Designing a minibinder against a YcfA family protein

Target, a YcfA family protein: MNDYAPLIRRLLKEAGCVLVRQGRGDHEIWQSPITGLRITVDGKIKSRHTANAVLKRAGIRTKV

Starting minibinder: QSLIEIARNFLSDVVKNVKKDIKNGKSAKDVIDKGWGKMYTFAQLNFPADIAQNFIDAEEPAYKKAGKLSADENIDEMESIFSKMIDDYKAQQ

A model of the two together, with the target as the first chain:
Amino acid sequence: MNDYAPLIRRLLKEAGCVLVRQGRGDHEIWQSPITGLRITVDGKIKSRHTANAVLKRAGIRTKV
Amino acid sequence: QSLIEIARNFLSDVVKNVKKDIKNGKSAKDVIDKGWGKMYTFAQLNFPADIAQNFIDAEEPAYKKAGKLSADENIDEMESIFSKMIDDYKAQQ
């Protein structure tokens, strides 16, 4: 897998996170009901570290 | 090197590269938007959650008025908003 972003979006959706708006560039802005935080999701995520940081910010304990 | 120093150098580099790309004929909107993308990623990875949250929330009003501003004004606003995030972080330390 060359890009974690599709997996991250699926995990965000399954956890109850919602897309709030399109951000600038190829970024999306999501909201987590778990942490109350907004989460930016890059259009492509090639780093496992970055992917896991997104999940942590969302309050999702799964690691990829 | 402290997070404050790293973040200020990052900001300087983003602004410098945006200005250079515009001068070289790239779309101002595209390169400024890409600069914001880099800033989202940097803020989310490196700053405390509340500090990064305030930065992400401040971007939306700036985007809504971007079409009424020059490229230089948009760059200045981007730089100002990110710099304020750094200053807020510094004040917490």

All structures and outcomes described here are computed predictions, and none has been checked by experiment.

1. The first design combined A43->S and A66->Q, and it ranked better than the starting binder. In helix 3, A66 had only grazed the target's R24, whereas the longer, polar glutamine hydrogen-bonded to it. S43, in helix 2, just brushed target R57. Elsewhere, the binder gained packing on target G23 and G25 but lost hydrogen bonds to H27 and R57. The bond to R24 was a plausible source of the gain, though neither replacement was tried alone here. This design became the template, the running best on which further replacements were made.

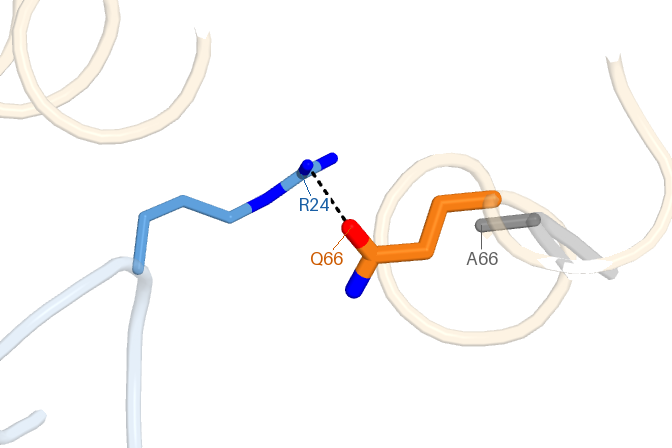
A66->Q beside target R24, with the old side chain in gray, the new one in orange and target residues in blue. Only one of the repeated predictions is pictured each time, with dashes for its possible hydrogen bonds; the text goes by what most predictions agree on, which may be fewer bonds.

2. With Q44->L in helix 2, the modelled interface improved. The glutamine had hydrogen-bonded to target T40 and packed against T40 and R57. Leucine gave up T40 and settled against A53, V54 and R57 on the target's helix, keeping the backbone hydrogen bond to R57. Covering this largely nonpolar patch was apparently worth more than the polar bonds it cost. L44 joined the template.

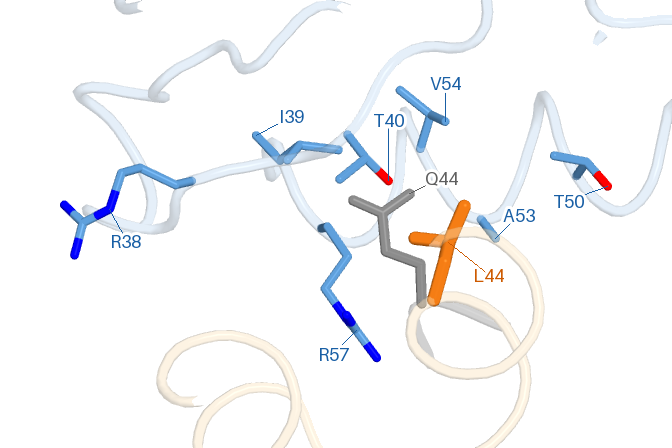
Q44->L among target T40, A53, V54 and R57.

3. Pairing L44->K with Q53->K made computed binding go down sharply. No reliable pose emerged, so the lysines' contacts were unknown. In the template, the binder's Q53 in helix 3 lay against target L37 and R38 and hydrogen-bonded to the backbone of R38. Both replacements added positive charge near target arginines, making repulsion a reasonable suspect.

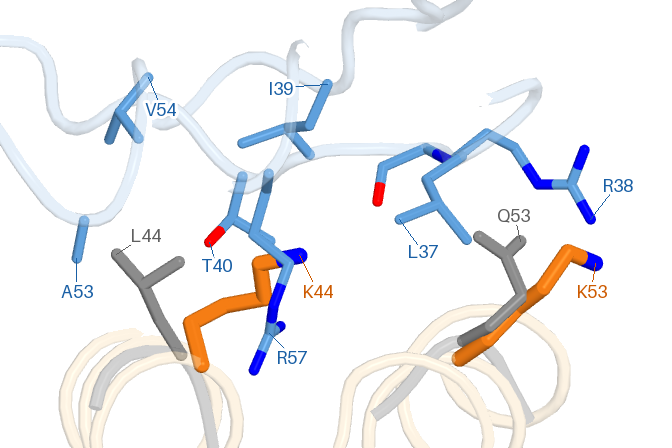
L44->K and Q53->K laid onto the template's pose, near target L37, R38, A53, V54 and R57.

4. A design carrying A49->G and Q53->V ranked far worse and could not be placed on the target with confidence. Glycine removed the methyl group with which the binder's A49 could pack on target R57, and it tends to loosen helices. Valine is shorter than glutamine and has no side-chain group for hydrogen bonding to the R38 backbone. Either change could have been responsible.

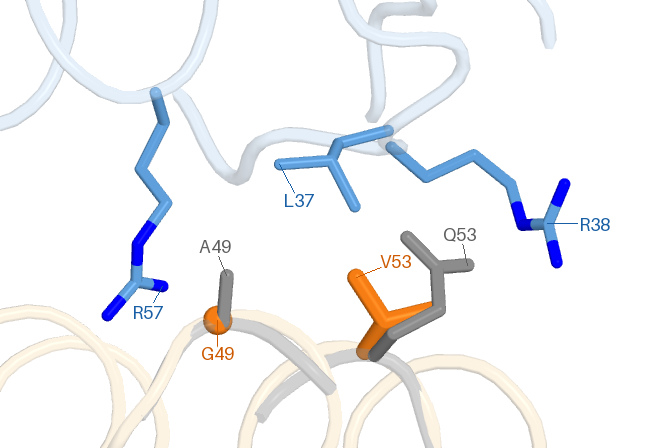
Q53->V and A49->G laid onto the template's pose, with target L37, R38 and R57.

5. Predicted affinity increased with V31->A and F47->M. Position 31, in helix 2, had no lasting contact with the target before or after. In the loop between helices 2 and 3, M47 made the same backbone hydrogen bond to target R57 that F47 had made. The contacts therefore did not explain the gain. Both replacements were carried into the template.

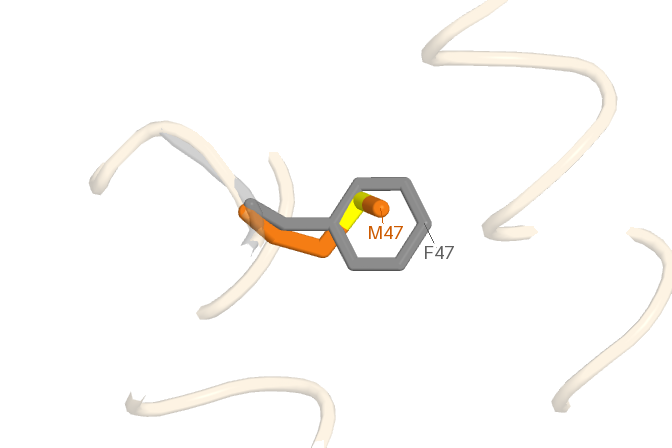
F47->M, with no target residue near enough to be drawn.

6. After A62->S in helix 3, the ranking was essentially unchanged. Serine turned alanine's faint contact with target R24 into a hydrogen bond. Several binder residues already engaged that arginine, so another partner may have had little to add. The template kept A62.

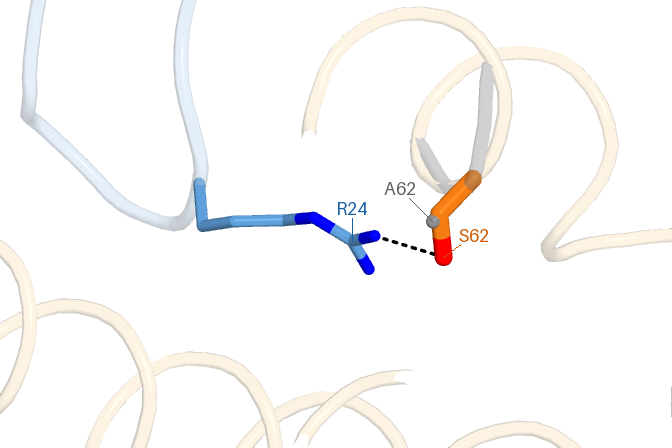
A62->S next to target R24.

7. The single replacement Q53->E underperformed by a wide margin in silico, leaving no dependable pose. Glutamate might seem a natural neighbor for target R38, but the glutamine's hydrogen bond had been to that residue's backbone. Although nearly identical in shape, glutamate is charged and lacks the amide's hydrogen donor. The result suggested that this site needed the neutral amide.

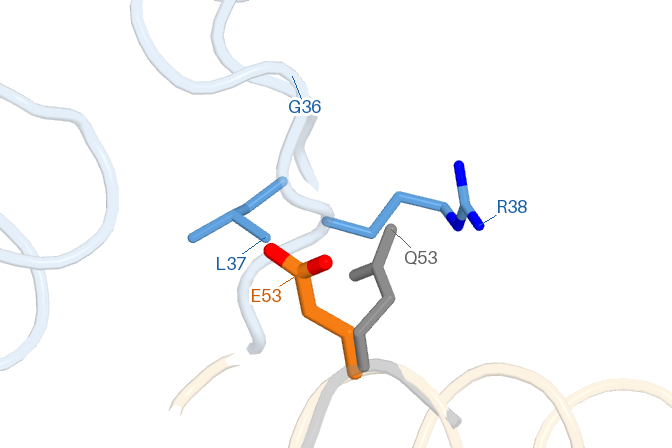
Q53->E laid onto the template's pose, beside target G36, L37 and R38.

8. When W36->F and Y40->E were made together in helix 2, predicted affinity decreased steeply, and the binder's position became uncertain. W36 had rested on target R24, while Y40 had packed on R24, H27 and T40 and hydrogen-bonded to the R24 backbone. Aromatic rings offer broad surfaces for an arginine to lie against. Shrinking one ring and removing the other probably stripped away that support, though their shares could not be separated.

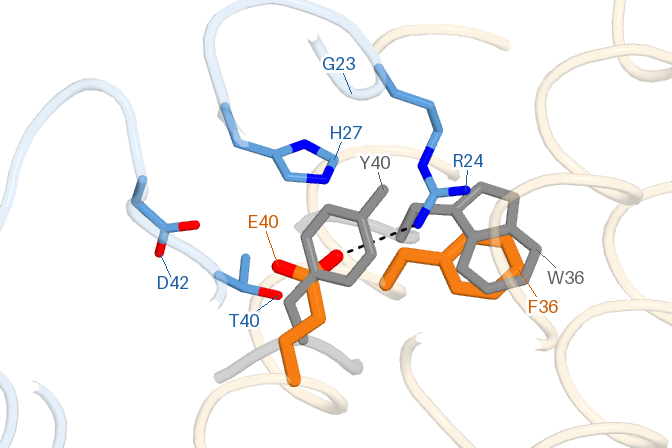
Y40->E and W36->F with target G23, R24, H27, T40 and D42.

9. The modelled interface deteriorated markedly with I56->V and Y63->W, both in helix 3. The smaller valine still packed on target I29 and T40 but no longer reached R38 or I39. Tryptophan stayed on R24 while trading tyrosine's contact with G23 for one with Q22. The binder's E59 lost its salt bridge to R24, and D33 gained one but lost its hydrogen bond to the G25 backbone. The larger ring may have disturbed the fit around R24, although this pair alone could not show that.

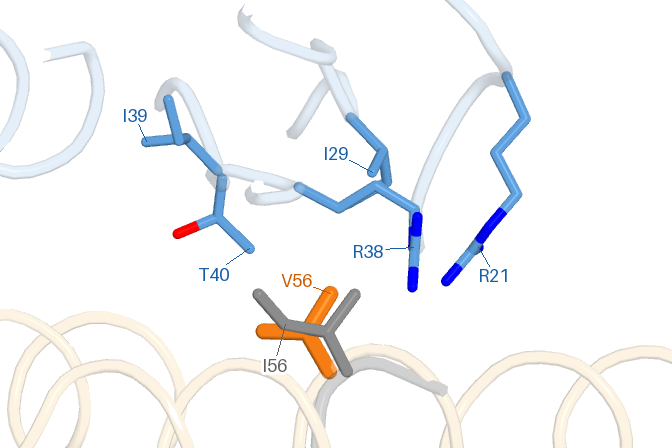
I56->V among target R21, I29, R38, I39 and T40.

10. Restoring the original alanine with S43->A left computed binding about level. Both residues made only glancing contact with target R57. The hydroxyl thus seemed dispensable, which pointed to A66->Q as the likelier contributor in design 1. S43 remained in the template.

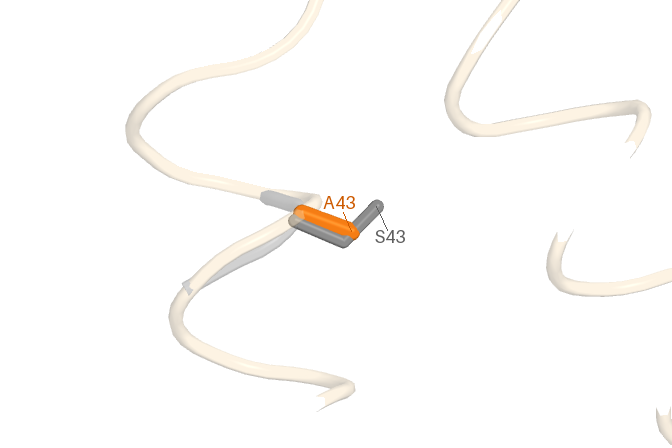
S43->A, with no target residue within drawing range.

11. On its own, Q53->R ranked much worse. Arginine still touched target L37, but it hydrogen-bonded to the backbone of G36 and gave up both the packing and the hydrogen bond at R38. The binder's A49 also came away from target R57. With both a negative and a positive replacement faring badly, the precise fit of glutamine looked more important than the sign of the charge.

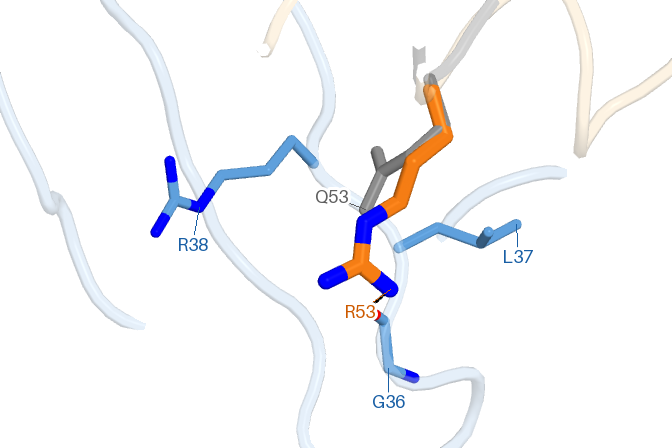
Q53->R beside target G36, L37 and R38.

12. Combining L44->V with E60->G brought a large decrease in predicted affinity. Valine reached only target A53, losing leucine's contacts with V54 and R57. In helix 3, glycine gave up the salt bridge and packing that E60 had made with target R21. The binder's M47 and A49 also let go of R57, and Y40 stopped packing on R24. Q53 gained a hydrogen bond to R57, evidently too little to offset shortening two well-placed side chains.

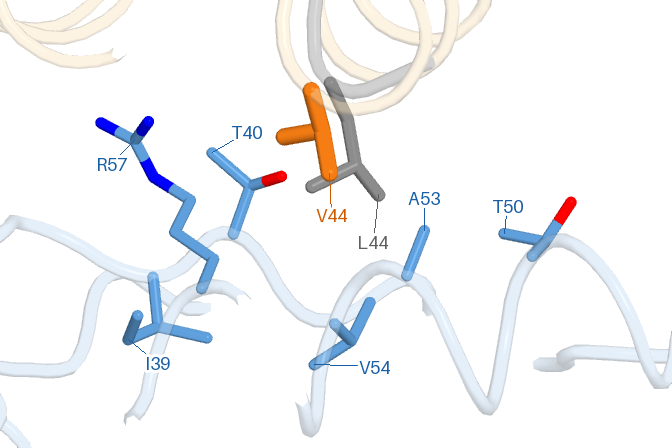
L44->V facing target T40, T50, A53, V54 and R57.

13. The design with T41->S and Q53->M fell far behind the template in silico and yielded no trustworthy pose. The binder's T41, in helix 2, had hardly touched target T50. Methionine has roughly glutamine's reach but none of its amide chemistry. Given the earlier results at position 53, it was the stronger suspect, though T41->S was never tried separately.

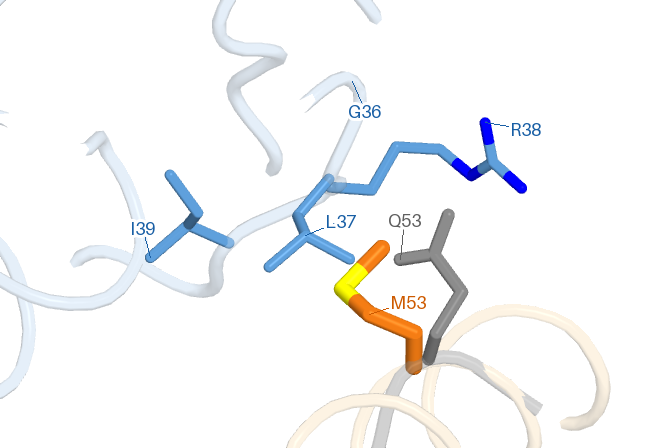
Q53->M laid onto the template's pose, near target G36, L37, R38 and I39.

14. Computed binding went down heavily with L44->Q and I56->Y. Q44 returned to target T40 and left A53 and V54, undoing the gain in design 2. Tyrosine hydrogen-bonded to T40 and still packed on I29 and R38, but lost isoleucine's contact with I39 and its backbone hydrogen bond to R21. The salt bridge from the binder's E60 to R21 also disappeared. The ring may have been too bulky to sit against the target's strands, compounding the loss of leucine.

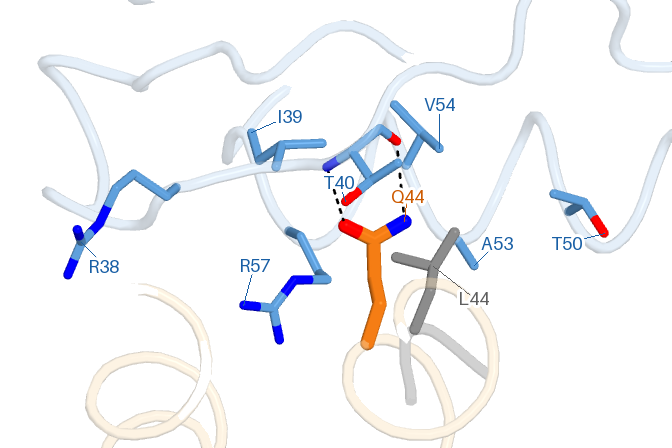
L44->Q among target T40, A53, V54 and R57.

15. Together, Q53->K and E59->D underperformed badly in silico. Lysine held no stable contact with the target, whereas the shorter aspartate in helix 3 preserved the salt bridges to R21 and R24. The binder also lost packing on target R38 from I56 and on G23 from Y63, along with the bond from D33 to G25. These contacts implicated the lysine more than the aspartate, without proving it.

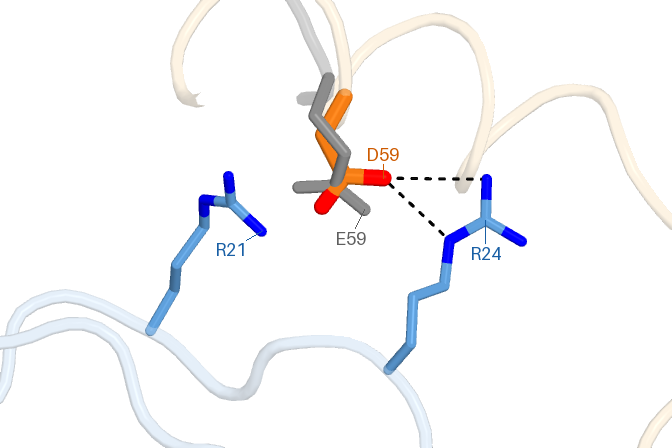
E59->D with target R21 and R24.

16. Introducing L45->Y and A62->G made the modelled interface deteriorate substantially. In helix 2, tyrosine kept leucine's packing on target H49 and added packing and a hydrogen bond at T50. Glycine, like alanine, scarcely touched target R24. That arginine gained a salt bridge to the binder's E77 but lost its contacts with D33 and Q66. The bigger ring may have shifted the binder, or glycine may have weakened helix 3; either way, new contacts did not guarantee a better design.

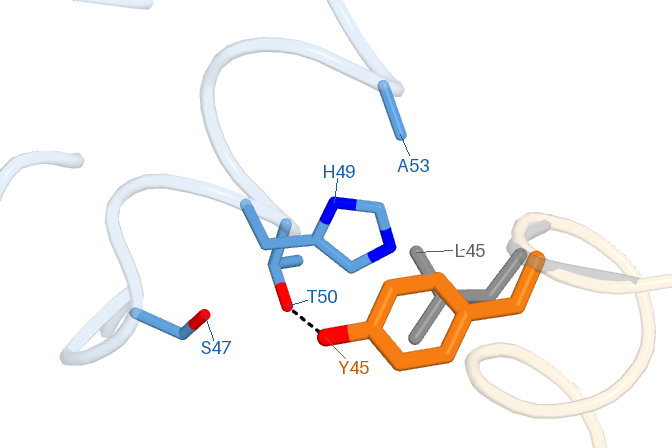
L45->Y near target S47, H49, T50 and A53.

17. Tried alone, I56->V ranked about the same as the template. Valine again kept target I29 and T40 and lost R38 and I39, while the binder's Q53 and D57 made additional contacts with R38, perhaps compensating. This suggested that the large drop in design 9 came from Y63->W, alone or in combination with the valine. The template retained I56.

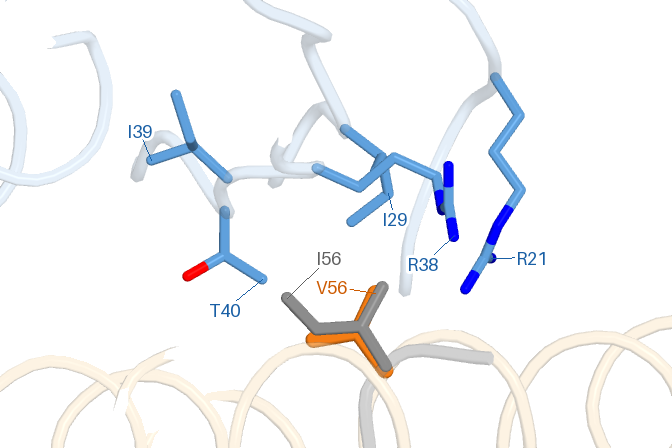
I56->V against target R21, I29, R38, I39 and T40.

18. With Y40->Q and L45->H, predicted affinity decreased greatly, and no convincing pose was found. Glutamine could still form hydrogen bonds but lacked the ring that had covered target R24, H27 and T40. Histidine put a more polar group where leucine had packed on target H49. As in design 8, losing Y40 accompanied a severe drop, but again a second replacement clouded the cause.

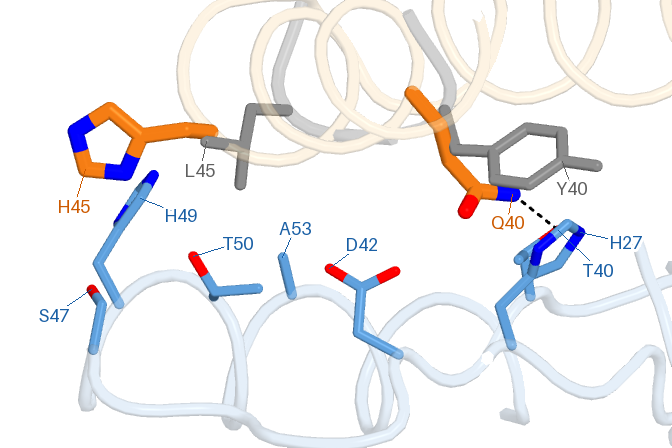
Y40->Q and L45->H with target H27, T40, H49 and T50.

19. The replacement Y63->I ranked worse. Isoleucine packed on target G23 and R24, as tyrosine had. However, the binder's E59 exchanged its salt bridge to R24 for a hydrogen bond to that residue's backbone, and D33 lost its bond to G25. The same two losses had appeared with tryptophan, suggesting that tyrosine's particular size and shape helped hold this region in place.

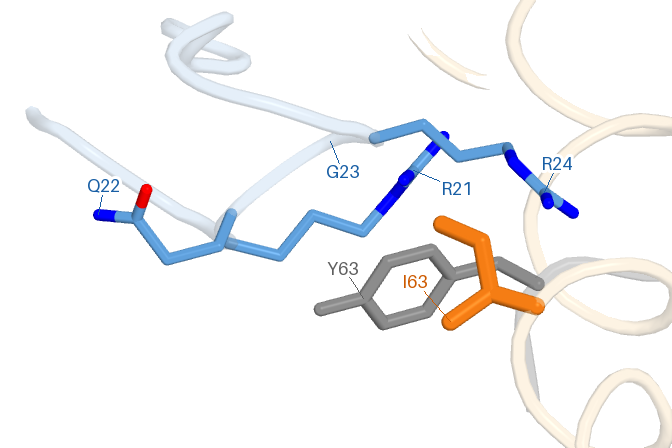
Y63->I beside target R21, Q22, G23 and R24.

The best design overall was design 5, which carried V31->A, A43->S, Q44->L, F47->M and A66->Q. It ranked far better than the starting binder, and its interface was predicted with confidence.

Final minibinder: QSLIEIARNFLSDVVKNVKKDIKNGKSAKDAIDKGWGKMYTFSLLNMPADIAQNFIDAEEPAYKKQGKLSADENIDEMESIFSKMIDDYKAQQ

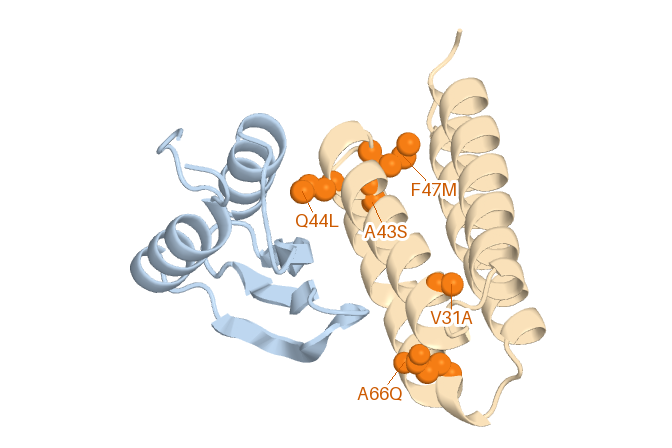
The final complex, with the target in pale blue, the binder in pale orange and the side chains that differ from the start as orange spheres.

For this target, the predictions favored a binder whose helices 2 and 3 surrounded the target's R24 with aromatic and polar side chains. W36, Y40 and Y63 supplied the rings, with D33, E59 and Q66 alongside. The binder's acidic residues matched other target arginines, with E59 and E60 meeting R21, and D57 meeting R38.

Against the target's strands, the predictions favored glutamine at binder position 53, where every design with a replacement ranked far worse, and a branched aliphatic residue, isoleucine or valine, at 56. Against the target's helix, they favored leucine at 44 to cover A53, V54 and R57, supported by L45 on H49 and by the backbone of residue 47 on R57. Alanine and serine served about equally at 43 and 62.

The clearest things to avoid were a charge at 53, a return to glutamine at 44 and isoleucine at 63. On the weaker evidence of paired replacements, the predictions also argued against removing the ring at 40, shortening or charging 44, placing larger rings at 45, 56 or 63, and putting glycine into helix 3.